Nanobody design against a bacterial ferredoxin

The nanobody covers a patch of bacterial ferredoxin formed by two helical stretches and their neighbouring loops, a surface that mixes hydrophobic side chains, charged groups and exposed backbone. All structures and outcomes here are computed predictions of the interface, untested by experiment.

Target sequence: MSVHGMFFSGTGTTERVVRAAAGRIAERLGCGAEVFDFTPPGARQEPKCFQKDDLVVLGVPVIAGRVPNLLLKYLGTVQGSGALGVPVVLFGNRSYDDALIELRDIMESGGFRTIAGGAFVGEHSFSTTLGRGRPDADDLVQVQEFADRIAEKVQAGALASPIAVRGESPVRGYYTPRDRNGNGIDIRKVKPKTSDACVKCGWCAGVCPLGSIDGSEPSVVSGICMKCCKCIKGCPRGAKYFDDAGYLYHKEELEAMYGGRRAENEIFV

Starting nanobody: QLQLVESGGGLVQAGGSMRLSCAASRNSDFLTMGWHRQAPGKQRELVAKIIDDLTLYADSVKGRFTISRDNTKNTVYLQMNSLKVEDTAVYYCAAWSSDEGKLYWGQGTQVTVSS

In silico complex, binder last:
Amino acid sequence: MSVHGMFFSGTGTTERVVRAAAGRIAERLGCGAEVFDFTPPGARQEPKCFQKDDLVVLGVPVIAGRVPNLLLKYLGTVQGSGALGVPVVLFGNRSYDDALIELRDIMESGGFRTIAGGAFVGEHSFSTTLGRGRPDADDLVQVQEFADRIAEKVQAGALASPIAVRGESPVRGYYTPRDRNGNGIDIRKVKPKTSDACVKCGWCAGVCPLGSIDGSEPSVVSGICMKCCKCIKGCPRGAKYFDDAGYLYHKEELEAMYGGRRAENEIFV
Amino acid sequence: QLQLVESGGGLVQAGGSMRLSCAASRNSDFLTMGWHRQAPGKQRELVAKIIDDLTLYADSVKGRFTISRDNTKNTVYLQMNSLKVEDTAVYYCAAWSSDEGKLYWGQGTQVTVSS
Repeated sequence: MSVHGMFFSGTGTTERVVRAAAGRIAERLGCGAEVFDFTPPGARQEPKCFQKDDLVVLGVPVIAGRVPNLLLKYLGTVQGSGALGVPVVLFGNRSYDDALIELRDIMESGGFRTIAGGAFVGEHSFSTTLGRGRPDADDLVQVQEFADRIAEKVQAGALASPIAVRGESPVRGYYTPRDRNGNGIDIRKVKPKTSDACVKCGWCAGVCPLGSIDGSEPSVVSGICMKCCKCIKGCPRGAKYFDDAGYLYHKEELEAMYGGRRAENEIFV
Repeated sequence: QLQLVESGGGLVQAGGSMRLSCAASRNSDFLTMGWHRQAPGKQRELVAKIIDDLTLYADSVKGRFTISRDNTKNTVYLQMNSLKVEDTAVYYCAAWSSDEGKLYWGQGTQVTVSS
């Protein structure tokens, strides 16, 4: 038995939860833990294959209430080979909508047997206030409880699949932001800008999960941007930003509507 | 409701061949289509999956089974050669629709391999 933490993580919140869950499950089962970070484009060039005796915690962020659309083809190539599956989604204090049930079904389609699932709150990609500091110490206690219950279920040997989780199938429509006039906002083509604070270090190009930032001229963003905000939140000079009016309005709306609450994690074992 | 309907199962002697078909009740743009099987007292396992032109197989069937898809009919096939008694199972068609975010299952078709 090997336990694997497999994740796509823009700003690190997904990685933190997946590593904590996988590591604790492995500790409880007395076996090794491995990680597979598929955030870099190079990691998605070949199908990832698992063995029947593996347990895989697969984590992705929630985007527009769904599994990120740009990951669906790659995730479809993953071979579970009868391994145990644990879908995990990270959401930014609004909702995970149907993303967890969607990820569960992706894993089942891939030959995993899903035995648990979880939705955890992390700091929202767009904001430094929405879900700020999440996952926090209390969240990580809940991740440990989740992992302990999974380990107990594995040791008991009664592993029905697929795991029942919250959500609708077929999934509901995408979450659609609105402007001040009630019209739909389309941020799909919005890309980050680069200020004069940039020293052209190339860090953002190296960490872009879609490979969209030029290494020599970081102000050039020629590829698709998924708005993960890794380059914005991580720039050592603070040189990356969004200035699109629709994007900023949506960010402000989320902060206004959801900033005054503490969303709860949900686990299914 | 979209339905997946399997056909082509039945009884076959070891060493023989059989072809399974699975048709969707309406035209849908499935990202993946595949076959799973469940033998008596065993867990359901993936047998073969097709994603665009990429085909993936369980080790136990590699070289003996071939998956293919007819996009004009929303139909997936499983050609099973050199059948073994261990291949005896109920075979389920599965299809994943990315637009709907939903995995569809057929009702299953029995394949029985006699020695």

Numbering runs sequentially along each chain, not by an antibody scheme. Initially, the binder's CDR1 meets target Leu72, CDR2 lies along target Lys73 to Gln79, and CDR3 reaches the helix around target Ile106 and the loops bearing Arg66 and Pro170. Each step makes swaps in the reference, the best design so far, and is compared with it.

1. In predicted binding, is swapping binder Ile51 to Val and Ser98 to Ala an improvement or a regression? Result: An improvement, and this becomes the reference. In CDR2, the smaller Val51 still rests on target Gly76 and Thr77. In CDR3, Ala98 keeps the hydrogen bond to target Arg66, which uses the binder's backbone and needs no serine hydroxyl. Binder Asp52 also gains packing against target Lys73. The fit may be closer, but neither swap can be credited alone.

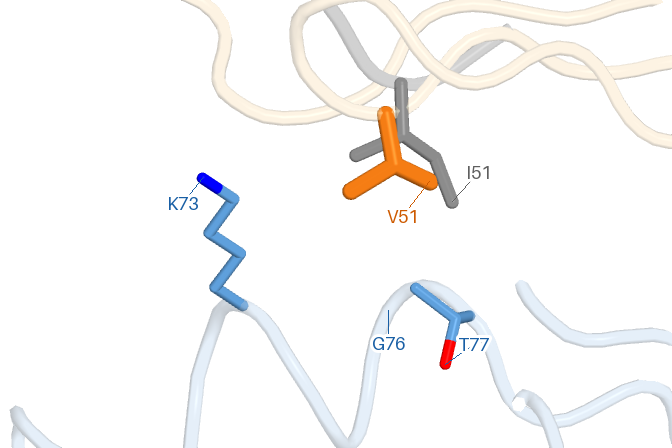
Binder Ile51 to Val beside target Lys73, Gly76 and Thr77, with the old side chain gray, the new one orange and target residues blue. Only one of the repeated predictions is pictured each time, with dashes for its possible hydrogen bonds; the text goes by what most predictions agree on, which may be fewer bonds.

2. Is the binder likely to gain or lose affinity with Tyr57 to Gln and Leu103 to Arg? Result: Likely to lose a great deal, so the reference stays. Tyr57 in CDR2 only grazes target Gln79, while Leu103 in CDR3 lies against target Glu108 and Ser109. The variant cannot be placed reliably. Arginine may pack poorly despite the nearby acid, or the lost tyrosine may matter.

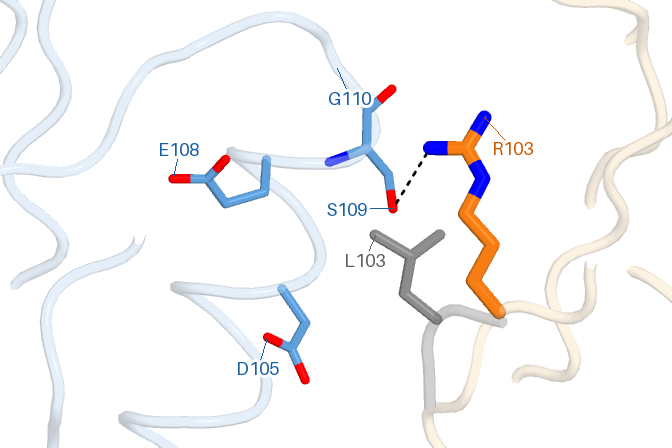
Binder Leu103 to Arg beside target Asp105, Glu108, Ser109 and Gly110.

3. Does Lys102 to Arg strengthen the binder's modelled hold? Result: No, predicted binding gets weaker, and lysine stays. Both side chains are positive, and both lean on target Pro170 from CDR3, so the contacts do not explain the loss.

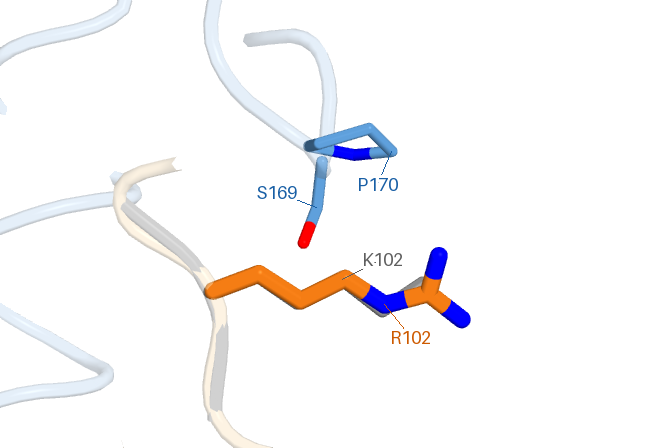
Binder Lys102 to Arg beside target Ser169 and Pro170.

4. Would swapping binder Asp99 to Glu and Lys102 to Arg improve on the reference? Result: No, a predicted setback. Asp99 in CDR3 hardly reaches target Arg66, whereas Glu99 makes a backbone hydrogen bond to it. Position 102 stays on target Pro170. Since Arg102 alone is also a setback, it probably carries a cost that the new bond does not repay.

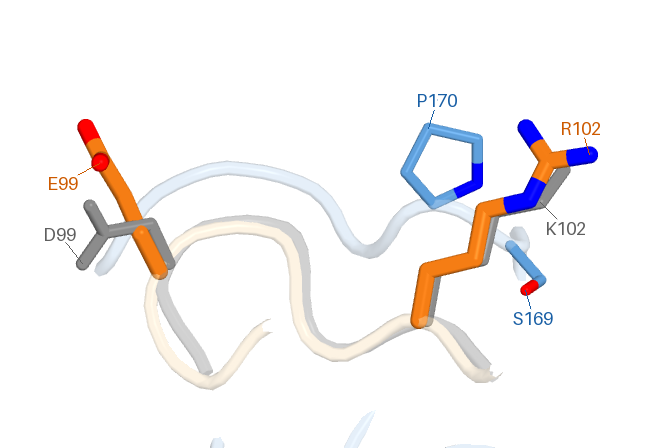
Binder Lys102 to Arg and Asp99 to Glu, with target Ser169 and Pro170.

5. Is the binder with Val51 to Tyr and Tyr57 to Thr an improvement or a regression in predicted binding? Result: A large regression. Val51 sits against target Gly76 and Thr77, and Tyr57 brushes target Gln79; the variant has no dependable placement. Glycine lets a partner approach the helix closely, so a ring at 51 may be too bulky, though the other swap could contribute.

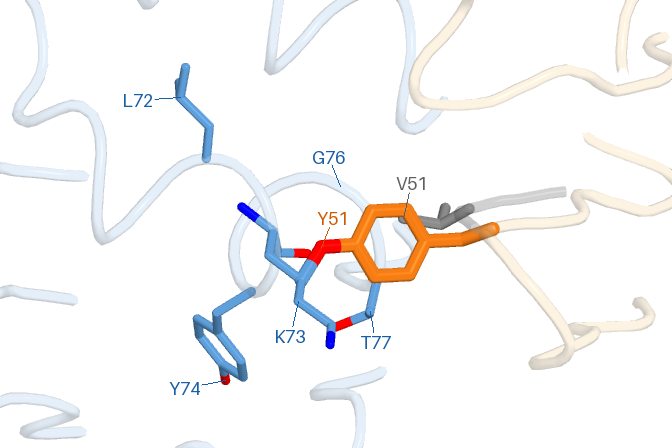
Binder Val51 to Tyr beside target Leu72, Lys73, Tyr74, Gly76 and Thr77.

6. Is affinity likely to rise or fall with binder Gly101 to Leu and Lys102 to Leu? Result: Likely to fall sharply. Gly101 in CDR3 skims target Arg66, Glu102, Ser169 and Val171, and Lys102 rests on target Pro170. How the variant sits is uncertain. Leucine may crowd the space around the glycine or restrict the loop's bend, and the second swap removes a charge.

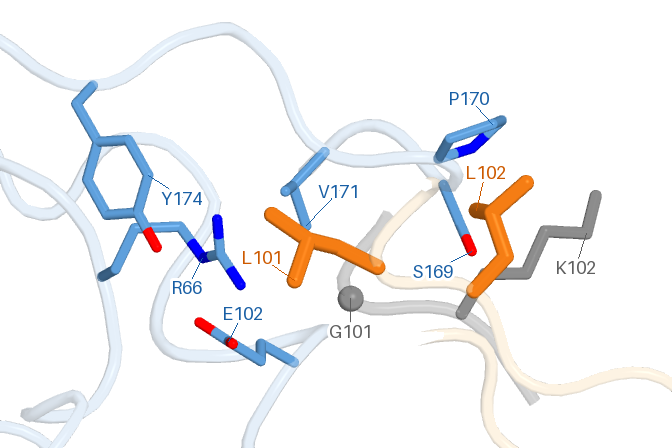
Binder Gly101 to Leu and Lys102 to Leu, laid onto the reference pose near target Arg66, Glu102, Ser169, Pro170 and Val171.

7. Do Lys49 to Gly and Leu56 to Arg, both in CDR2, tighten the binder's grip? Result: No, predicted binding gets much weaker. Lys49 hydrogen-bonds to the backbone of target Gly76 and Val78, while Gly49 makes no lasting contact. Leu56 lies against target Pro47, Thr77 and Gln79; Arg56 keeps Gln79 and bonds to the backbone of Gly76, Thr77 and Val78. Binder Thr32 and Leu46 also gain packing on target Gly76 and Gly111, respectively. These additions apparently cannot replace what the lysine and leucine provide.

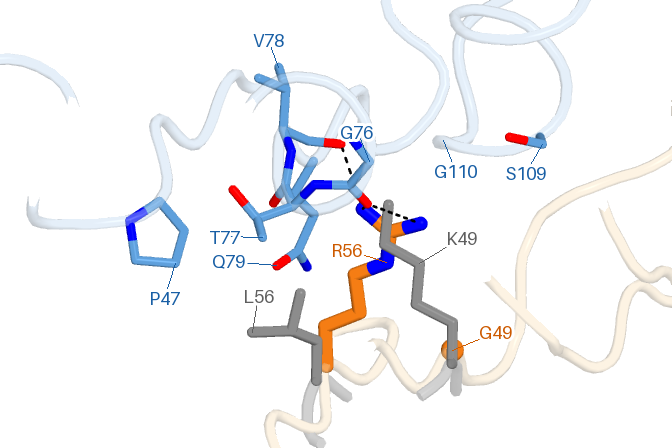
Binder Leu56 to Arg and Lys49 to Gly near target Pro47, Gly76, Thr77, Val78 and Gln79.

8. Would binder Leu31 to Phe with Gly101 to Ala give a better design? Result: No, a major predicted setback. In the reference, Leu31 in CDR1 makes a hydrophobic contact with target Leu72, and Gly101 lies close to target Arg66, Glu102 and Val171. No trustworthy arrangement emerges for the variant. Even a methyl group at 101 may be too much, but the larger ring at 31 could also be responsible.

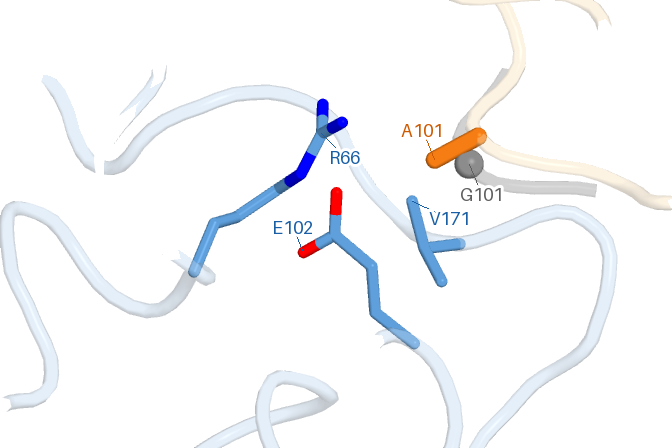
Binder Gly101 to Ala beside target Arg66, Glu102 and Val171.

9. For predicted binding, are binder Lys49 to Tyr and Leu54 to His an improvement or a regression? Result: A large regression. The reference uses Lys49 to bond to the backbone of target Gly76 and Val78, and Leu54 in CDR2 to cover target Thr77. The variant's position is unresolved. Tyrosine probably cannot mimic lysine's flexible reach toward backbone carbonyls, and the more polar histidine may pack less well.

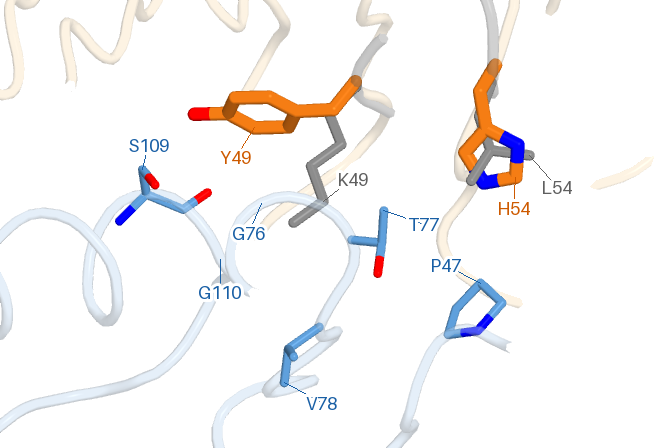
Binder Lys49 to Tyr and Leu54 to His, laid onto the reference pose near target Gly76, Thr77, Val78 and Ser109.

10. Is the binder likely to gain or lose affinity with Val51 to Leu and Gly101 to Lys? Result: Likely to lose heavily. Both swaps add bulk, at 51 against target Gly76 and Thr77, and at 101 near target Arg66 and Glu102. Crowding at either site is plausible, though the variant yields no reliable contacts to check.

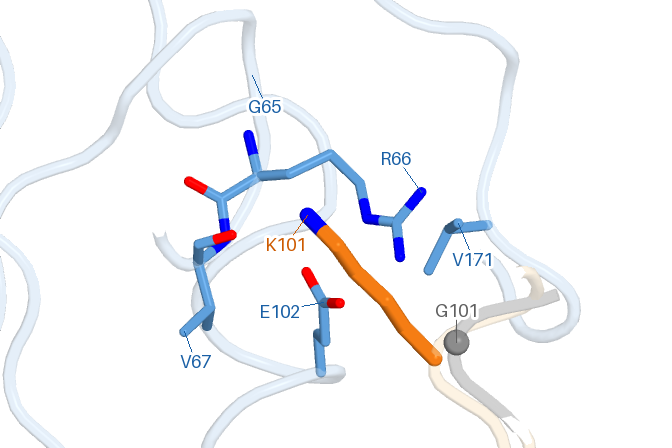
Binder Gly101 to Lys, laid onto the reference pose near target Gly65, Arg66, Val67, Glu102 and Val171.

11. Do Lys49 to Ser and Trp96 to Arg strengthen the binder's hold? Result: No, modelled binding gets far weaker. Trp96 in CDR3 spreads over target Glu102, Asp105 and Ile106, but the variant finds no convincing fit. Arginine might suit those acids yet cover the isoleucine poorly, and serine is probably too short for the bonds Lys49 makes to the target backbone.

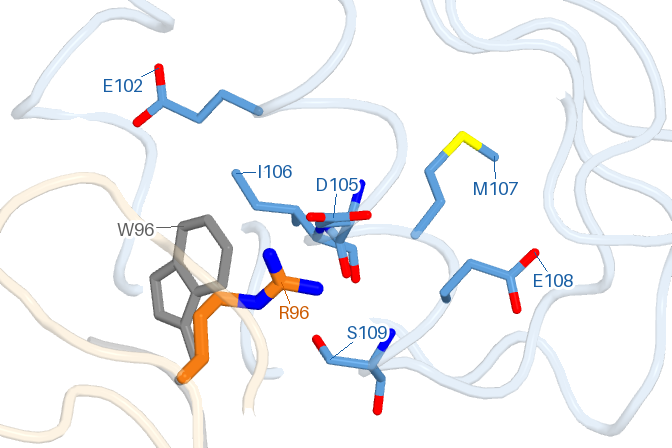
Binder Trp96 to Arg, laid onto the reference pose near target Glu102, Asp105, Ile106 and Ser109.

12. Would binder Ala98 to Ser with Asp99 to Pro improve on the reference? Result: No, it is predicted to be a lateral change, and neither swap is kept. Position 98 retains its backbone hydrogen bond to target Arg66, which position 99 still only brushes. Side-chain identity seems to matter less here, although opposing effects could cancel.

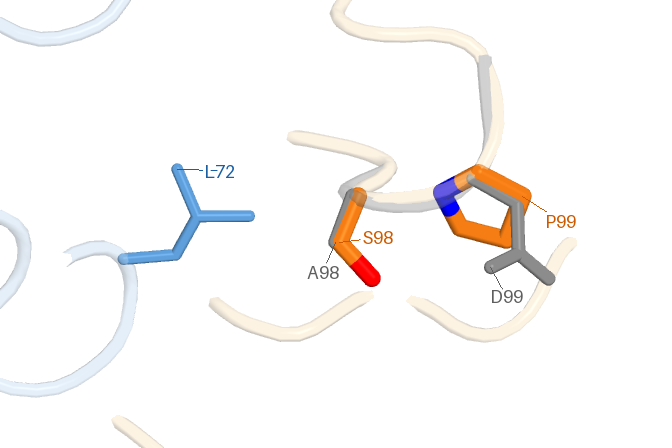
Binder Ala98 to Ser and Asp99 to Pro, with target Leu72.

13. In predicted binding, is swapping binder Asp52 to Glu and Trp96 to Tyr an improvement or a regression? Result: An improvement, and both swaps enter the reference. Glu52 in CDR2 preserves the packing and salt bridge with target Lys73. Tyr96 stays on target Ile106 but gives up tryptophan's packing against Glu102 and Asp105. The longer acid may reach the lysine more comfortably, or the smaller ring may suit the helix; the contacts do not settle which.

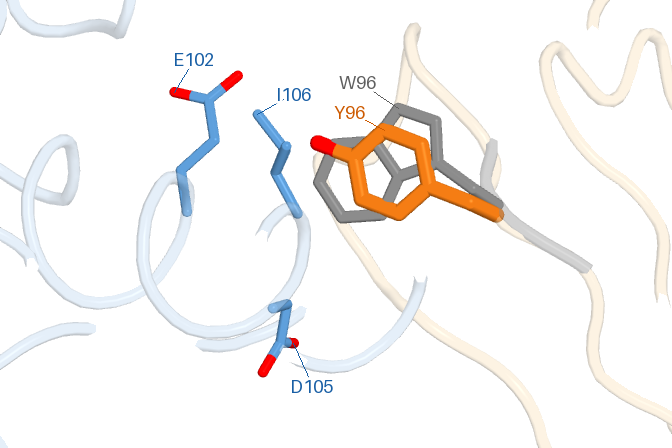
Binder Trp96 to Tyr beside target Glu102, Asp105 and Ile106.

14. Is affinity likely to rise or fall with binder Glu52 to Tyr and Leu103 to Asn? Result: Likely to fall steeply, so the reference stays. Glu52 pairs with target Lys73, and Leu103 lies across target Asp105, Glu108 and Ser109. The variant cannot be positioned with confidence. Tyrosine cannot form the salt bridge and asparagine offers less nonpolar surface, so either could hurt.

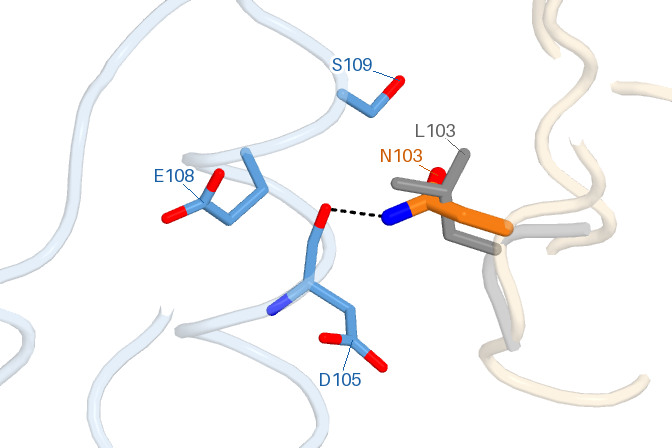
Binder Leu103 to Asn beside target Asp105, Glu108 and Ser109.

15. Does Thr32 to Tyr strengthen the binder's hold? Result: Yes, it strengthens predicted binding and is kept. Thr32 in CDR1 scarcely meets target Gly76. Tyr32 hydrogen-bonds to the backbone of target Leu72 and Gly76 and presses against both residues and Ile106, apparently filling space between the helices. Binder Lys49 trades its bond to the backbone of target Val78 for one to that of Ser109, while framework His36 and Leu46 settle against target Ser109 and Gly110, respectively.

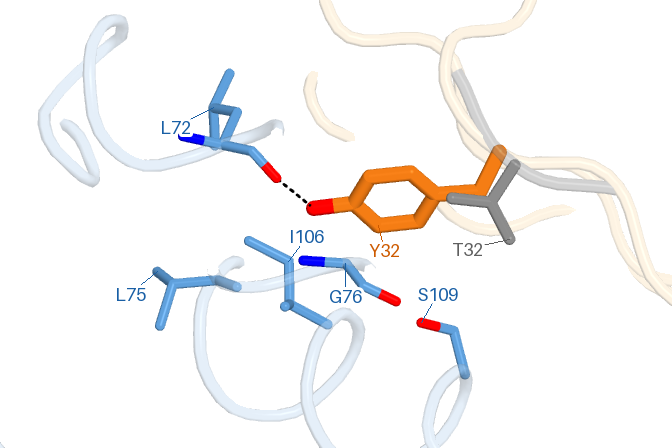
Binder Thr32 to Tyr beside target Leu72, Leu75, Gly76, Ile106 and Ser109.

The best design is that of step 15, carrying Thr32 to Tyr, Ile51 to Val, Asp52 to Glu, Trp96 to Tyr and Ser98 to Ala. Its interface is confidently modelled, and its predicted binding is far better than at the start.

Final nanobody: QLQLVESGGGLVQAGGSMRLSCAASRNSDFLYMGWHRQAPGKQRELVAKIVEDLTLYADSVKGRFTISRDNTKNTVYLQMNSLKVEDTAVYYCAAYSADEGKLYWGQGTQVTVSS

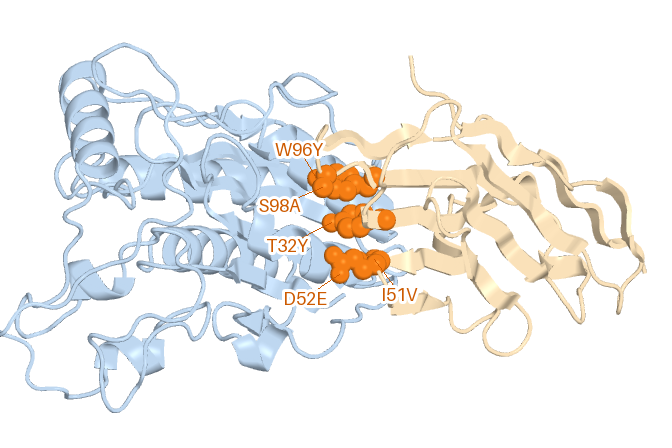
The final complex, with the target pale blue, the binder pale orange and side chains that differ from the start as orange spheres.

The predictions favor a binder that spans both target helices. The clearest evidence is for tyrosine at 32, whose ring packs while its hydroxyl can bond to exposed backbone. Paired swaps, which are less decisive, support a compact valine at 51, an acid at 52 facing target Lys73, and tyrosine at 96, which in the final model covers target Ile106 and hydrogen-bonds to Glu102. They also favor keeping Lys49 for bonds to the target backbone, Gly101 in the CDR3 loop, and leucines at 31, 54, 56 and 103 for packing. At binder position 102, against target Pro170, lysine is preferred to arginine. The changes to avoid, each seen only alongside another swap, are added bulk at 101, leucine or tyrosine at 51, loss of Lys49 or the acid at 52, and polar replacements for the packing leucines.